The HrpB1 family type III secretion system apparatus protein from Burkholderiaceae presents a largely helical site in which aliphatic and aromatic side chains lie among charged ones. A binder must cover the nonpolar surface without stripping those charges of water and leaving them unpartnered. The starting point is a 63-residue minibinder.

Target sequence: MDVLKDRPQCPSGVVGAIVDLVRVALARAGTPQQVDIDDLEHLVEGLHLLRPDSAEFAFFDGWLHMVRQEWSEAEWLFRDLVERSVCVPASKGMLLQCLKARQEVGWQEEARTLLEEGGNKDVERLAKVLLASEELKQAVATAKRTGHFVAPDSALAFENGAHAEDSVADATPSPSSSDMLLTMQYMRV

Starting binder: SPLSRGELLAEIAEQAGFDKYLDADDPLSRRVRDRTRAYAENRFSISIPELLERIFALIAASR

A model of the two together, with the target as the first chain:
Amino acid sequence: MDVLKDRPQCPSGVVGAIVDLVRVALARAGTPQQVDIDDLEHLVEGLHLLRPDSAEFAFFDGWLHMVRQEWSEAEWLFRDLVERSVCVPASKGMLLQCLKARQEVGWQEEARTLLEEGGNKDVERLAKVLLASEELKQAVATAKRTGHFVAPDSALAFENGAHAEDSVADATPSPSSSDMLLTMQYMRV
Amino acid sequence: SPLSRGELLAEIAEQAGFDKYLDADDPLSRRVRDRTRAYAENRFSISIPELLERIFALIAASR
């Protein structure tokens, strides 16, 4: 007899607490408040043991892969979740991030498809951010080759939408416009 | 100002369908969630079975 199958069923409130813990800890990855990733992995394994038939917990395995920058593994997991309609549309957003991180051909078309589909404001916001960031990056790269910069509309929207909460960044643009644009790119990293 | 990439991914994950486990907002469920967050912030160094045992004990003491 499997010892794990003999355990009392964990109440949903306890499962929910562990889910909340894993979600918060994954959100803090890469920050000074991050939790040890090995502990996170053990908690996710624990979720699978407590609810082996809950397909949605694979979402955390995919997110862990993203935190470890294991993009191929994350992509495979999120593609499987999307195909099974598990955790959608969130899984589509995570898949898009993986496609972009791997620079897979067609990621921009997928981002535009998600914007056309709608249905989730946060997934739409991710798609917009990824497209705008890439457009600005390409405009800067073109300017470096040609000596002529044409600001994309998405980058102008970022500048017009910038809020005063970053008011401590007060550098006046110099007459060397290329340096100003590189400074904006640097400040977004 | 826009959210960081990690914060945006976290907001996406909030809508991934885990609300069915988090809708329990009774005092017991809230206490368990608060305690598990406190353990995570202190960097857990205990095994998963030991963590679960402590959570079950917390639930039993709250009944």

All structures and outcomes here are model predictions, untested by experiment. Each trial makes substitutions in the parent, the best binder so far, and is compared with it.

## Trial 1: position 33

The substitution p.Arg33Asn alters a second-helix residue resting on target Ala17. This variant is predicted to underperform the parent in binding. Asparagine only grazes Ala17, suggesting that arginine's long aliphatic stem provides useful cover.

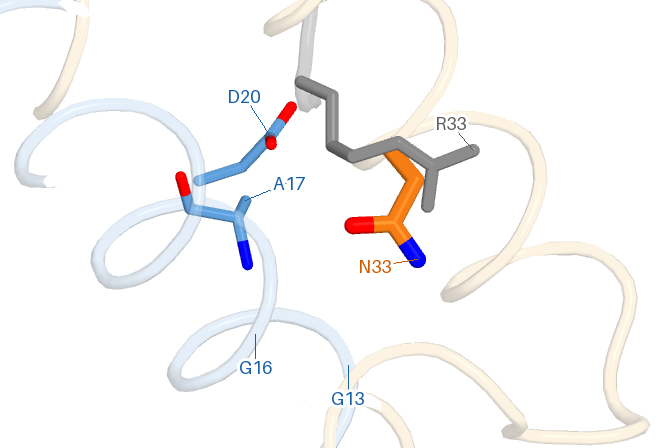
The p.Arg33Asn site near target Ala17 and Asp20, with the old side chain gray, the new one orange and target residues blue. Throughout, dashed lines are the polar contacts of just the one model drawn; some don't hold up in repeat predictions, and the text doesn't count them.

## Trial 2: position 60

In the third helix, p.Ala60Glu replaces a residue with no lasting target contact. It would seem to leave predicted affinity about where it was. Glutamate forms a salt bridge with target Arg7, perhaps too exposed to water to help, and the parent stays.

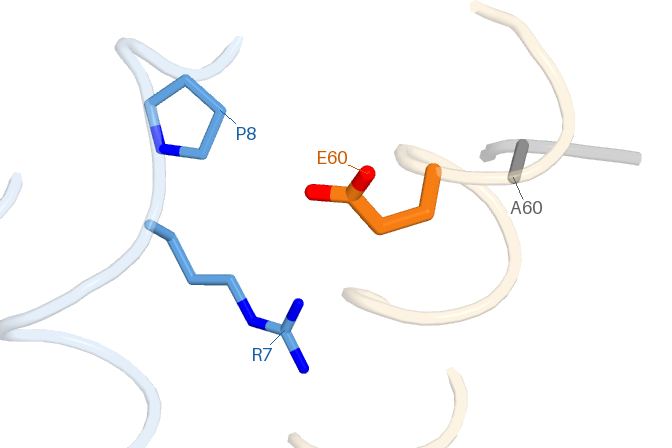
The p.Ala60Glu site with target Arg7 and Pro8, old binder overlaid on the new pose.

## Trial 3: positions 22 and 48

Here p.Leu22His changes a loop residue lying against target Gly16 and Asp20, while p.Ile48Leu changes a third-helix residue touching target Leu43. The complex is predicted to form far more readily, and both substitutions are carried forward.

His22 keeps the packing and adds hydrogen bonds to Asp20 and the Gly16 backbone, while Leu48 also reaches target Leu21 and Asp39. Nearby, binder Leu28 and Ser29 engage target Val14. Polar pairing and a better nonpolar fit may both contribute, but their shares cannot be separated.

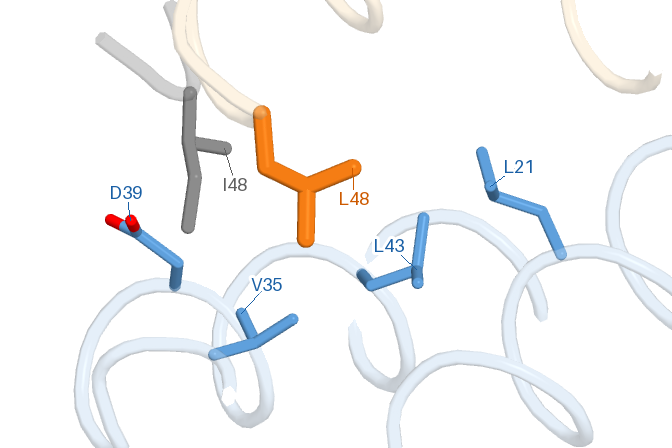
The p.Ile48Leu site with target Leu21, Asp39 and Leu43, old binder overlaid on the new pose.

## Trial 4: position 20

The loop substitution p.Lys20Asp replaces a lysine salt-bridged to target Glu56. The variant is expected to bind less tightly than the parent. Aspartate finds no steady partner, and the reversed charge probably suits this acidic neighborhood poorly.

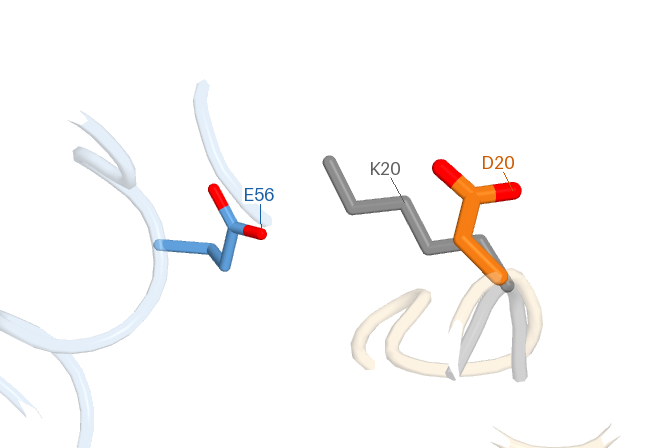
The p.Lys20Asp site with target Glu56.

## Trial 5: positions 24 and 39

This trial combines p.Ala24Lys, in a loop skimming target Ser12 and Gly13, with p.Tyr39Phe, on the second helix against target Leu21. Judged against the parent, the pair confers diminished predicted binding. Lys24 makes no stable contact, Phe39 retains Leu21, and binder Glu14 loses target Arg23. Neither substitution can be singled out.

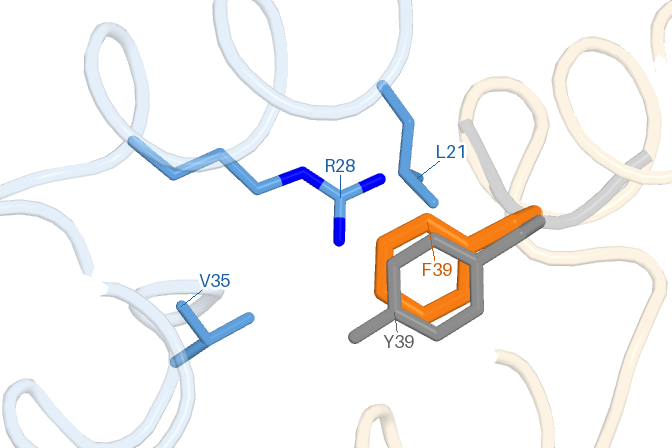
The p.Tyr39Phe site with target Leu21, Arg28 and Val35.

## Trial 6: position 29

With p.Ser29Ile, the second helix exchanges a serine that touches target Gly13 and hydrogen-bonds to the backbone of target Val14. In the model, this binder falls far below the parent. No reliable pose emerges, but a bulky side chain without a hydroxyl plausibly cannot sit so near the target backbone.

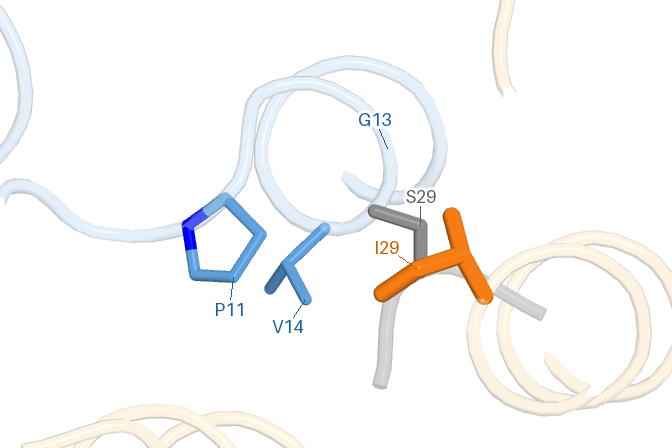
The p.Ser29Ile site with target Pro11, Gly13 and Val14.

## Trial 7: position 11

On the first helix, p.Glu11Leu removes a carboxylate that pairs with target Arg125 but lies near the like-charged target Asp122. Computed affinity seems essentially unchanged, so the parent is retained. Leucine rests on Asp122, and losing an attraction and a repulsion together may roughly balance.

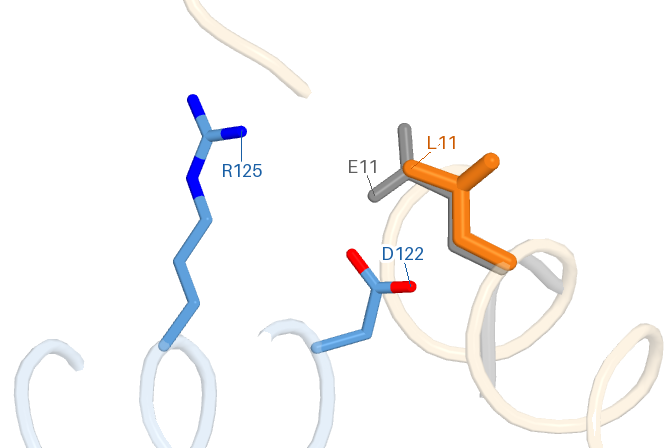
The p.Glu11Leu site with target Asp122 and Arg125.

## Trial 8: positions 18 and 28

The substitution p.Phe18Asn removes a loop ring lodged among target Val19, Glu56, Phe57, Phe59 and Phe60, while p.Leu28Tyr enlarges a second-helix residue on target Pro11 and Val14. The complex is predicted to form far less readily, and its arrangement is uncertain. Emptying the aromatic pocket is a plausible cause, although crowding by Tyr28 cannot be excluded.

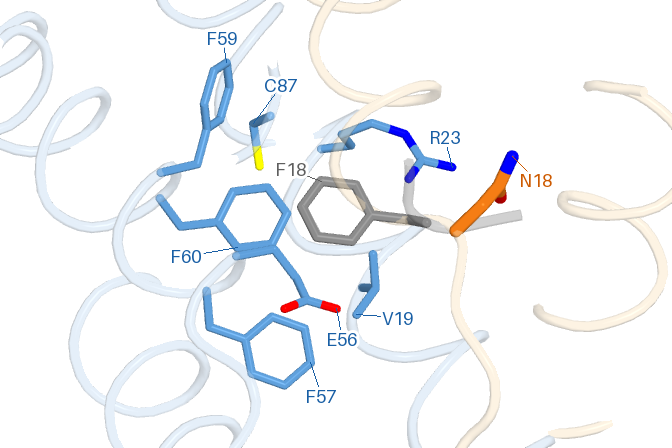
The p.Phe18Asn site with target Val19, Phe57, Phe59 and Phe60.

## Trial 9: position 49

In the third helix, p.Pro49Arg replaces a proline lying against target Asp39. The variant should, by prediction, bind more tightly, and it becomes the parent. Arginine forms a salt bridge with Asp39 and a hydrogen bond with target His42. Its backbone also hydrogen-bonds to Asp39, presumably through the amide hydrogen that proline lacks, so both backbone and side chain may help.

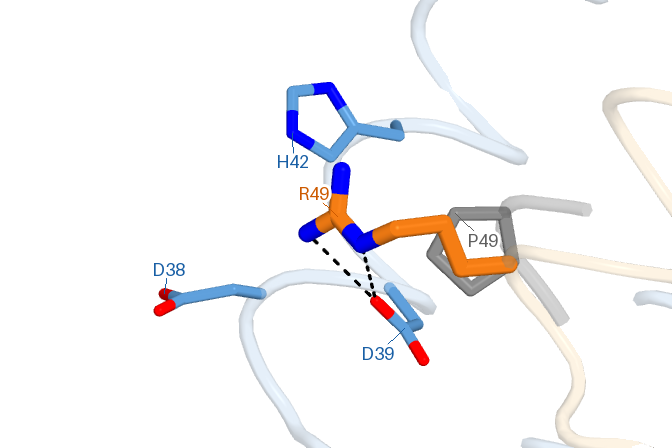
The p.Pro49Arg site with target Asp38, Asp39 and His42.

## Trial 10: positions 8 and 15

Within the first helix, p.Leu8Ala shortens a residue against target Arg125 and Leu126, and p.Gln15Val replaces one brushing target Ala90, Asn120 and Asp122. Together they confer weaker modelled binding than the parent's. Val15 settles on Ala90 and Asn120, while Ala8 trades its former partners for target Tyr186. Lost cover over Leu126 may matter, though neither change is isolated.

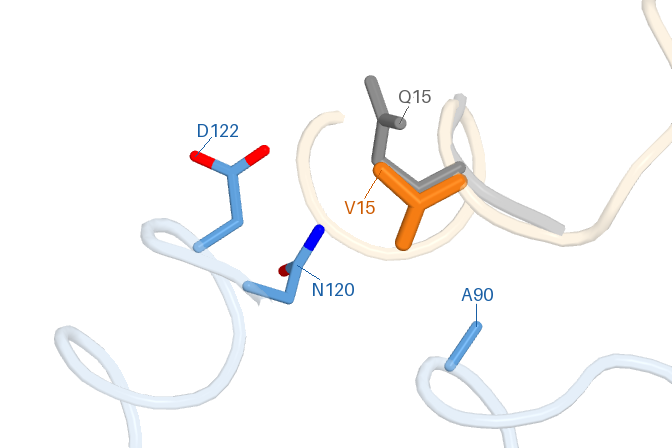
The p.Gln15Val site with target Ala90, Asn120 and Asp122.

## Trial 11: positions 4 and 52

Here p.Ser4Thr alters a loop residue without steady target contact, and p.Leu52Glu a third-helix residue against target His42 and Leu43. This binder is predicted to outperform the parent, and both substitutions are kept.

Thr4 remains unengaged. Glu52 preserves the packing and hydrogen-bonds to His42, which loses its bond to binder Arg49. A carboxylate may be the better partner for this histidine, but an indirect effect of Thr4 remains possible.

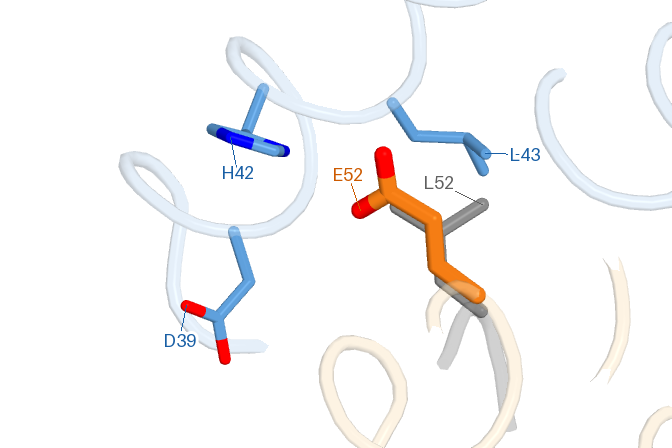
The p.Leu52Glu site with target Asp39, His42 and Leu43.

## Trial 12: position 7

The first-helix substitution p.Glu7His changes a residue at the fringe of target Ala27. Predicted affinity appears to stay about level, and the parent stands. Histidine is equally peripheral, which probably explains the indifference.

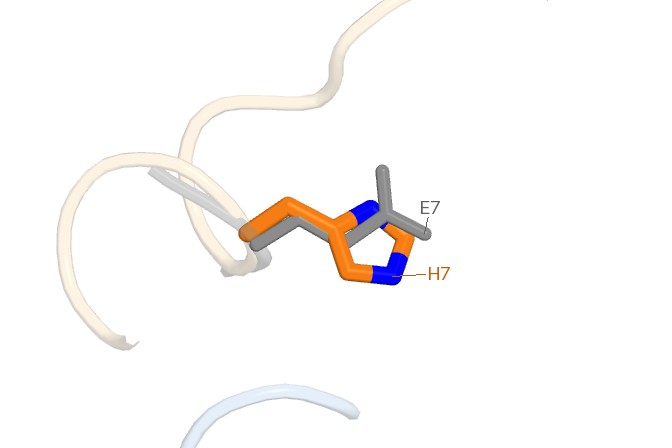
The p.Glu7His site, with no target residue close enough to be drawn.

## Trial 13: position 2

Near the amino terminus, p.Pro2Ser replaces a proline with no persistent target contact. The modelled complex forms less readily than the parent's. Serine hydrogen-bonds to the backbone of target Arg188, yet binder Leu48 and Arg49 lose their packing on target Leu43 and His42, respectively. The local contacts do not explain this outcome.

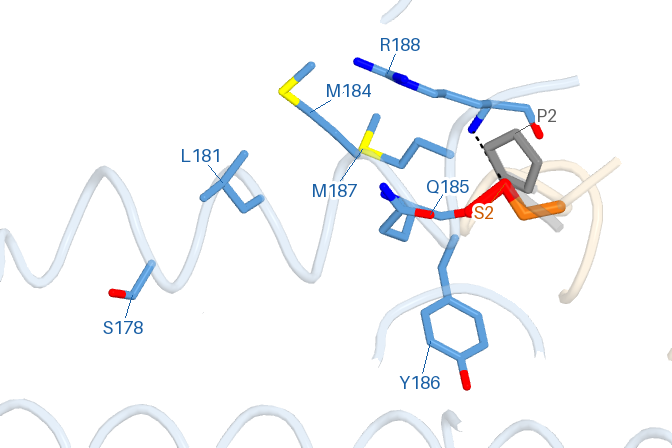
The p.Pro2Ser site with target Tyr186, Met187 and Arg188.

## Trial 14: positions 39 and 49

This trial pairs p.Tyr39Trp, against target Leu21, with p.Arg49Asn, at the residue that bridges to target Asp39 and touches target His42. The variant is expected to bind far less tightly than the parent. Trp39 still meets Leu21, but Asn49 is disengaged and the pose shifts. Given trial 9, losing arginine probably contributes, and the larger ring may too.

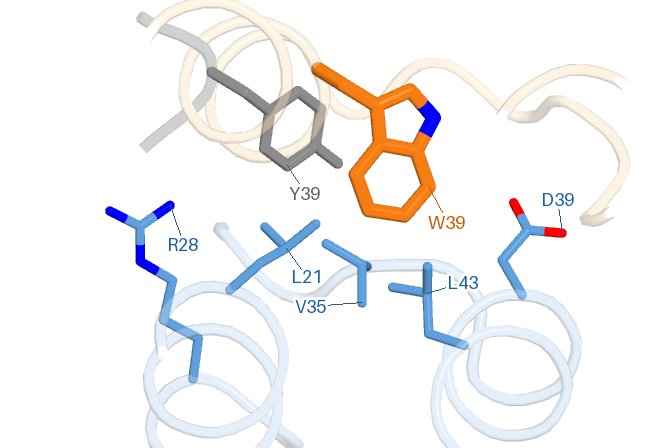
The p.Tyr39Trp site with target Leu21, Arg28 and Val35.

## Trial 15: position 9

On the first helix, p.Leu9Phe enlarges a residue seated against target Trp63, Met66 and Met94. Judged against the parent, it confers improved predicted binding and is carried forward. The ring keeps these partners and reaches target Gln97 and Leu126. Fuller occupation of this mostly nonpolar pocket apparently outweighs the loss of packing by binder Ala16 and Phe18 on target Phe59.

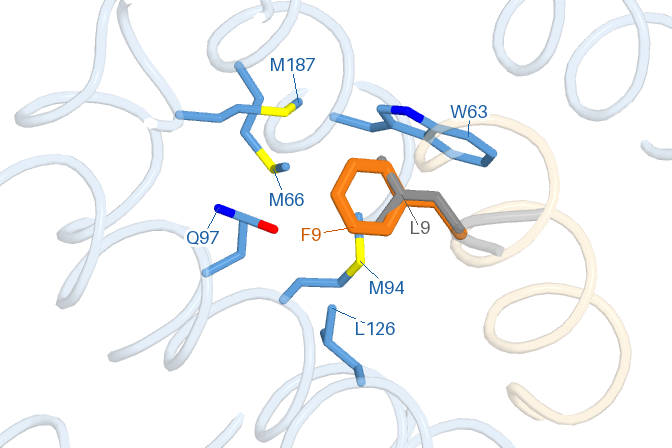
The p.Leu9Phe site with target Trp63, Met66, Met94, Gln97 and Leu126.

## Trial 16: position 24

The loop substitution p.Ala24Ser adds a hydroxyl to a residue in glancing contact with target Ser12 and Gly13. This binder roughly matches the parent in predicted binding and is not adopted. Serine hydrogen-bonds to the Gly13 backbone, perhaps merely replacing a bond to water.

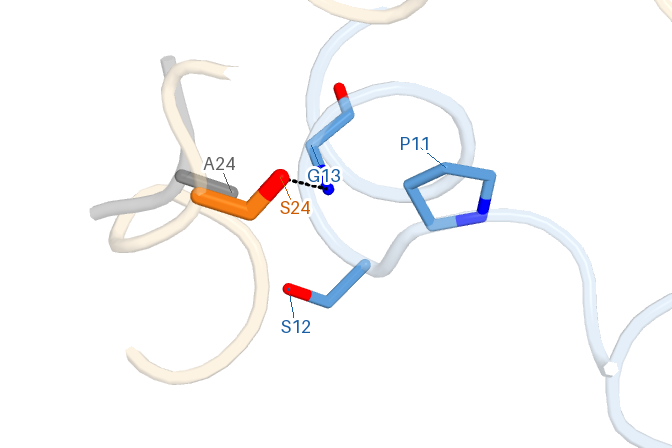
The p.Ala24Ser site with target Pro11, Ser12 and Gly13.

## Trial 17: position 18

With p.Phe18Tyr, a hydroxyl joins the loop ring held by target Val19, Glu56, Phe57 and Phe60. This would seem to leave computed affinity much as it was, and the parent remains. Tyrosine keeps that packing and hydrogen-bonds to the Glu56 backbone, suggesting that the shared ring matters more than the hydroxyl.

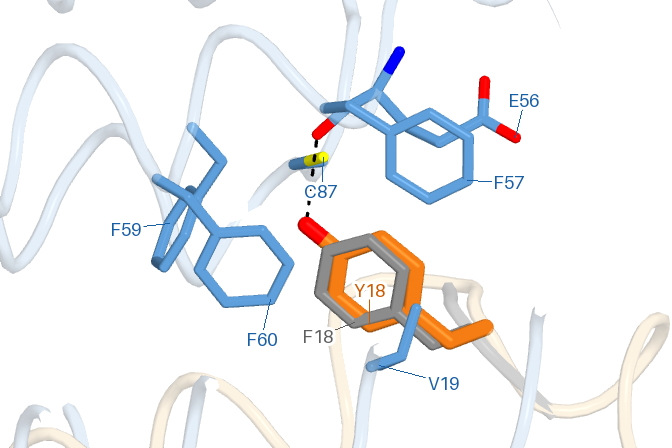
The p.Phe18Tyr site with target Val19, Glu56, Phe57 and Phe60.

## Trial 18: positions 9 and 52

Here p.Phe9Leu shrinks the residue in the target's Trp63 pocket, and p.Glu52Leu removes the carboxylate bonded to target His42. The complex is predicted to form less readily than the parent's. Leu9 retains only target Met94, while Leu52 packs without a hydrogen bond. This agrees with trial 15 on the ring's value but does not isolate position 52.

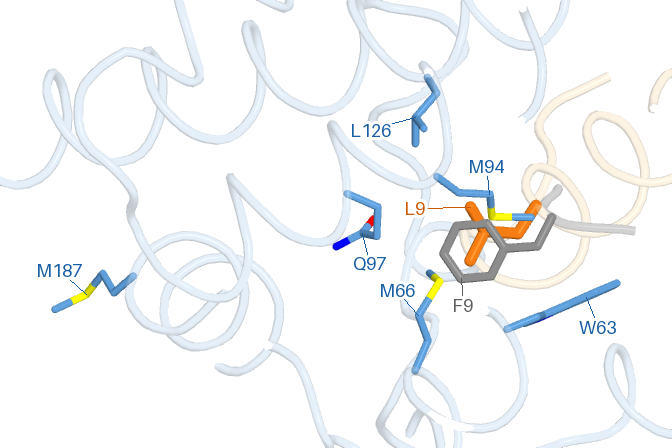
The p.Phe9Leu site with target Trp63, Met66, Met94 and Leu126.

## What the target asks of a binder

The best design is that of trial 15, carrying p.Ser4Thr, p.Leu9Phe, p.Leu22His, p.Ile48Leu, p.Pro49Arg and p.Leu52Glu. It has a confidently modelled interface and is predicted to bind far better than the starting binder.

Final binder: SPLTRGELFAEIAEQAGFDKYHDADDPLSRRVRDRTRAYAENRFSISLRELEERIFALIAASR

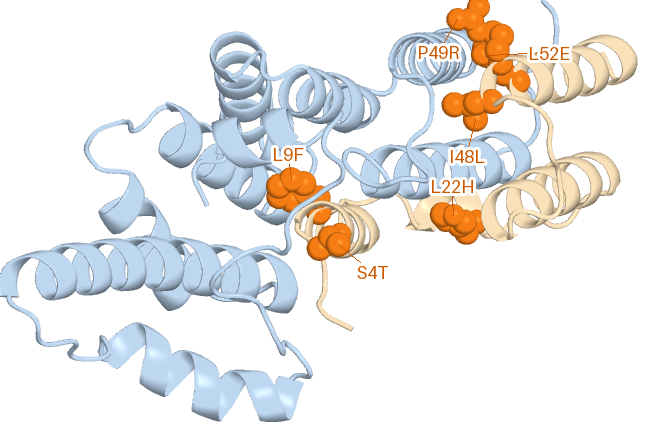
The final complex, with the target pale blue, the binder pale orange and side chains that differ from the start as orange spheres.

The predictions favor aromatic rings at binder position 9, against target Trp63 and its neighboring methionines, and at 18, where phenylalanine or tyrosine suits the target's phenylalanine cluster. They favor cations at 20 and 49, facing target Glu56 and Asp39, a small hydrogen-bonding serine at 29, and arginine's reach at 33. Binder His22 beside target Asp20, Leu48 against target Leu21 and Leu43, and Glu52 beside target His42 also belong to the preferred design, although each is supported only in combination.

The models disfavor an acid at binder position 20, nonpolar bulk at 29, asparagine at 33 and serine at 2. Paired trials also caution against shrinking residues 8, 18 or 49. Added polar contacts at 18, 24 and 60 bring no clear predicted gain, so a new bond alone is a poor guide to improvement.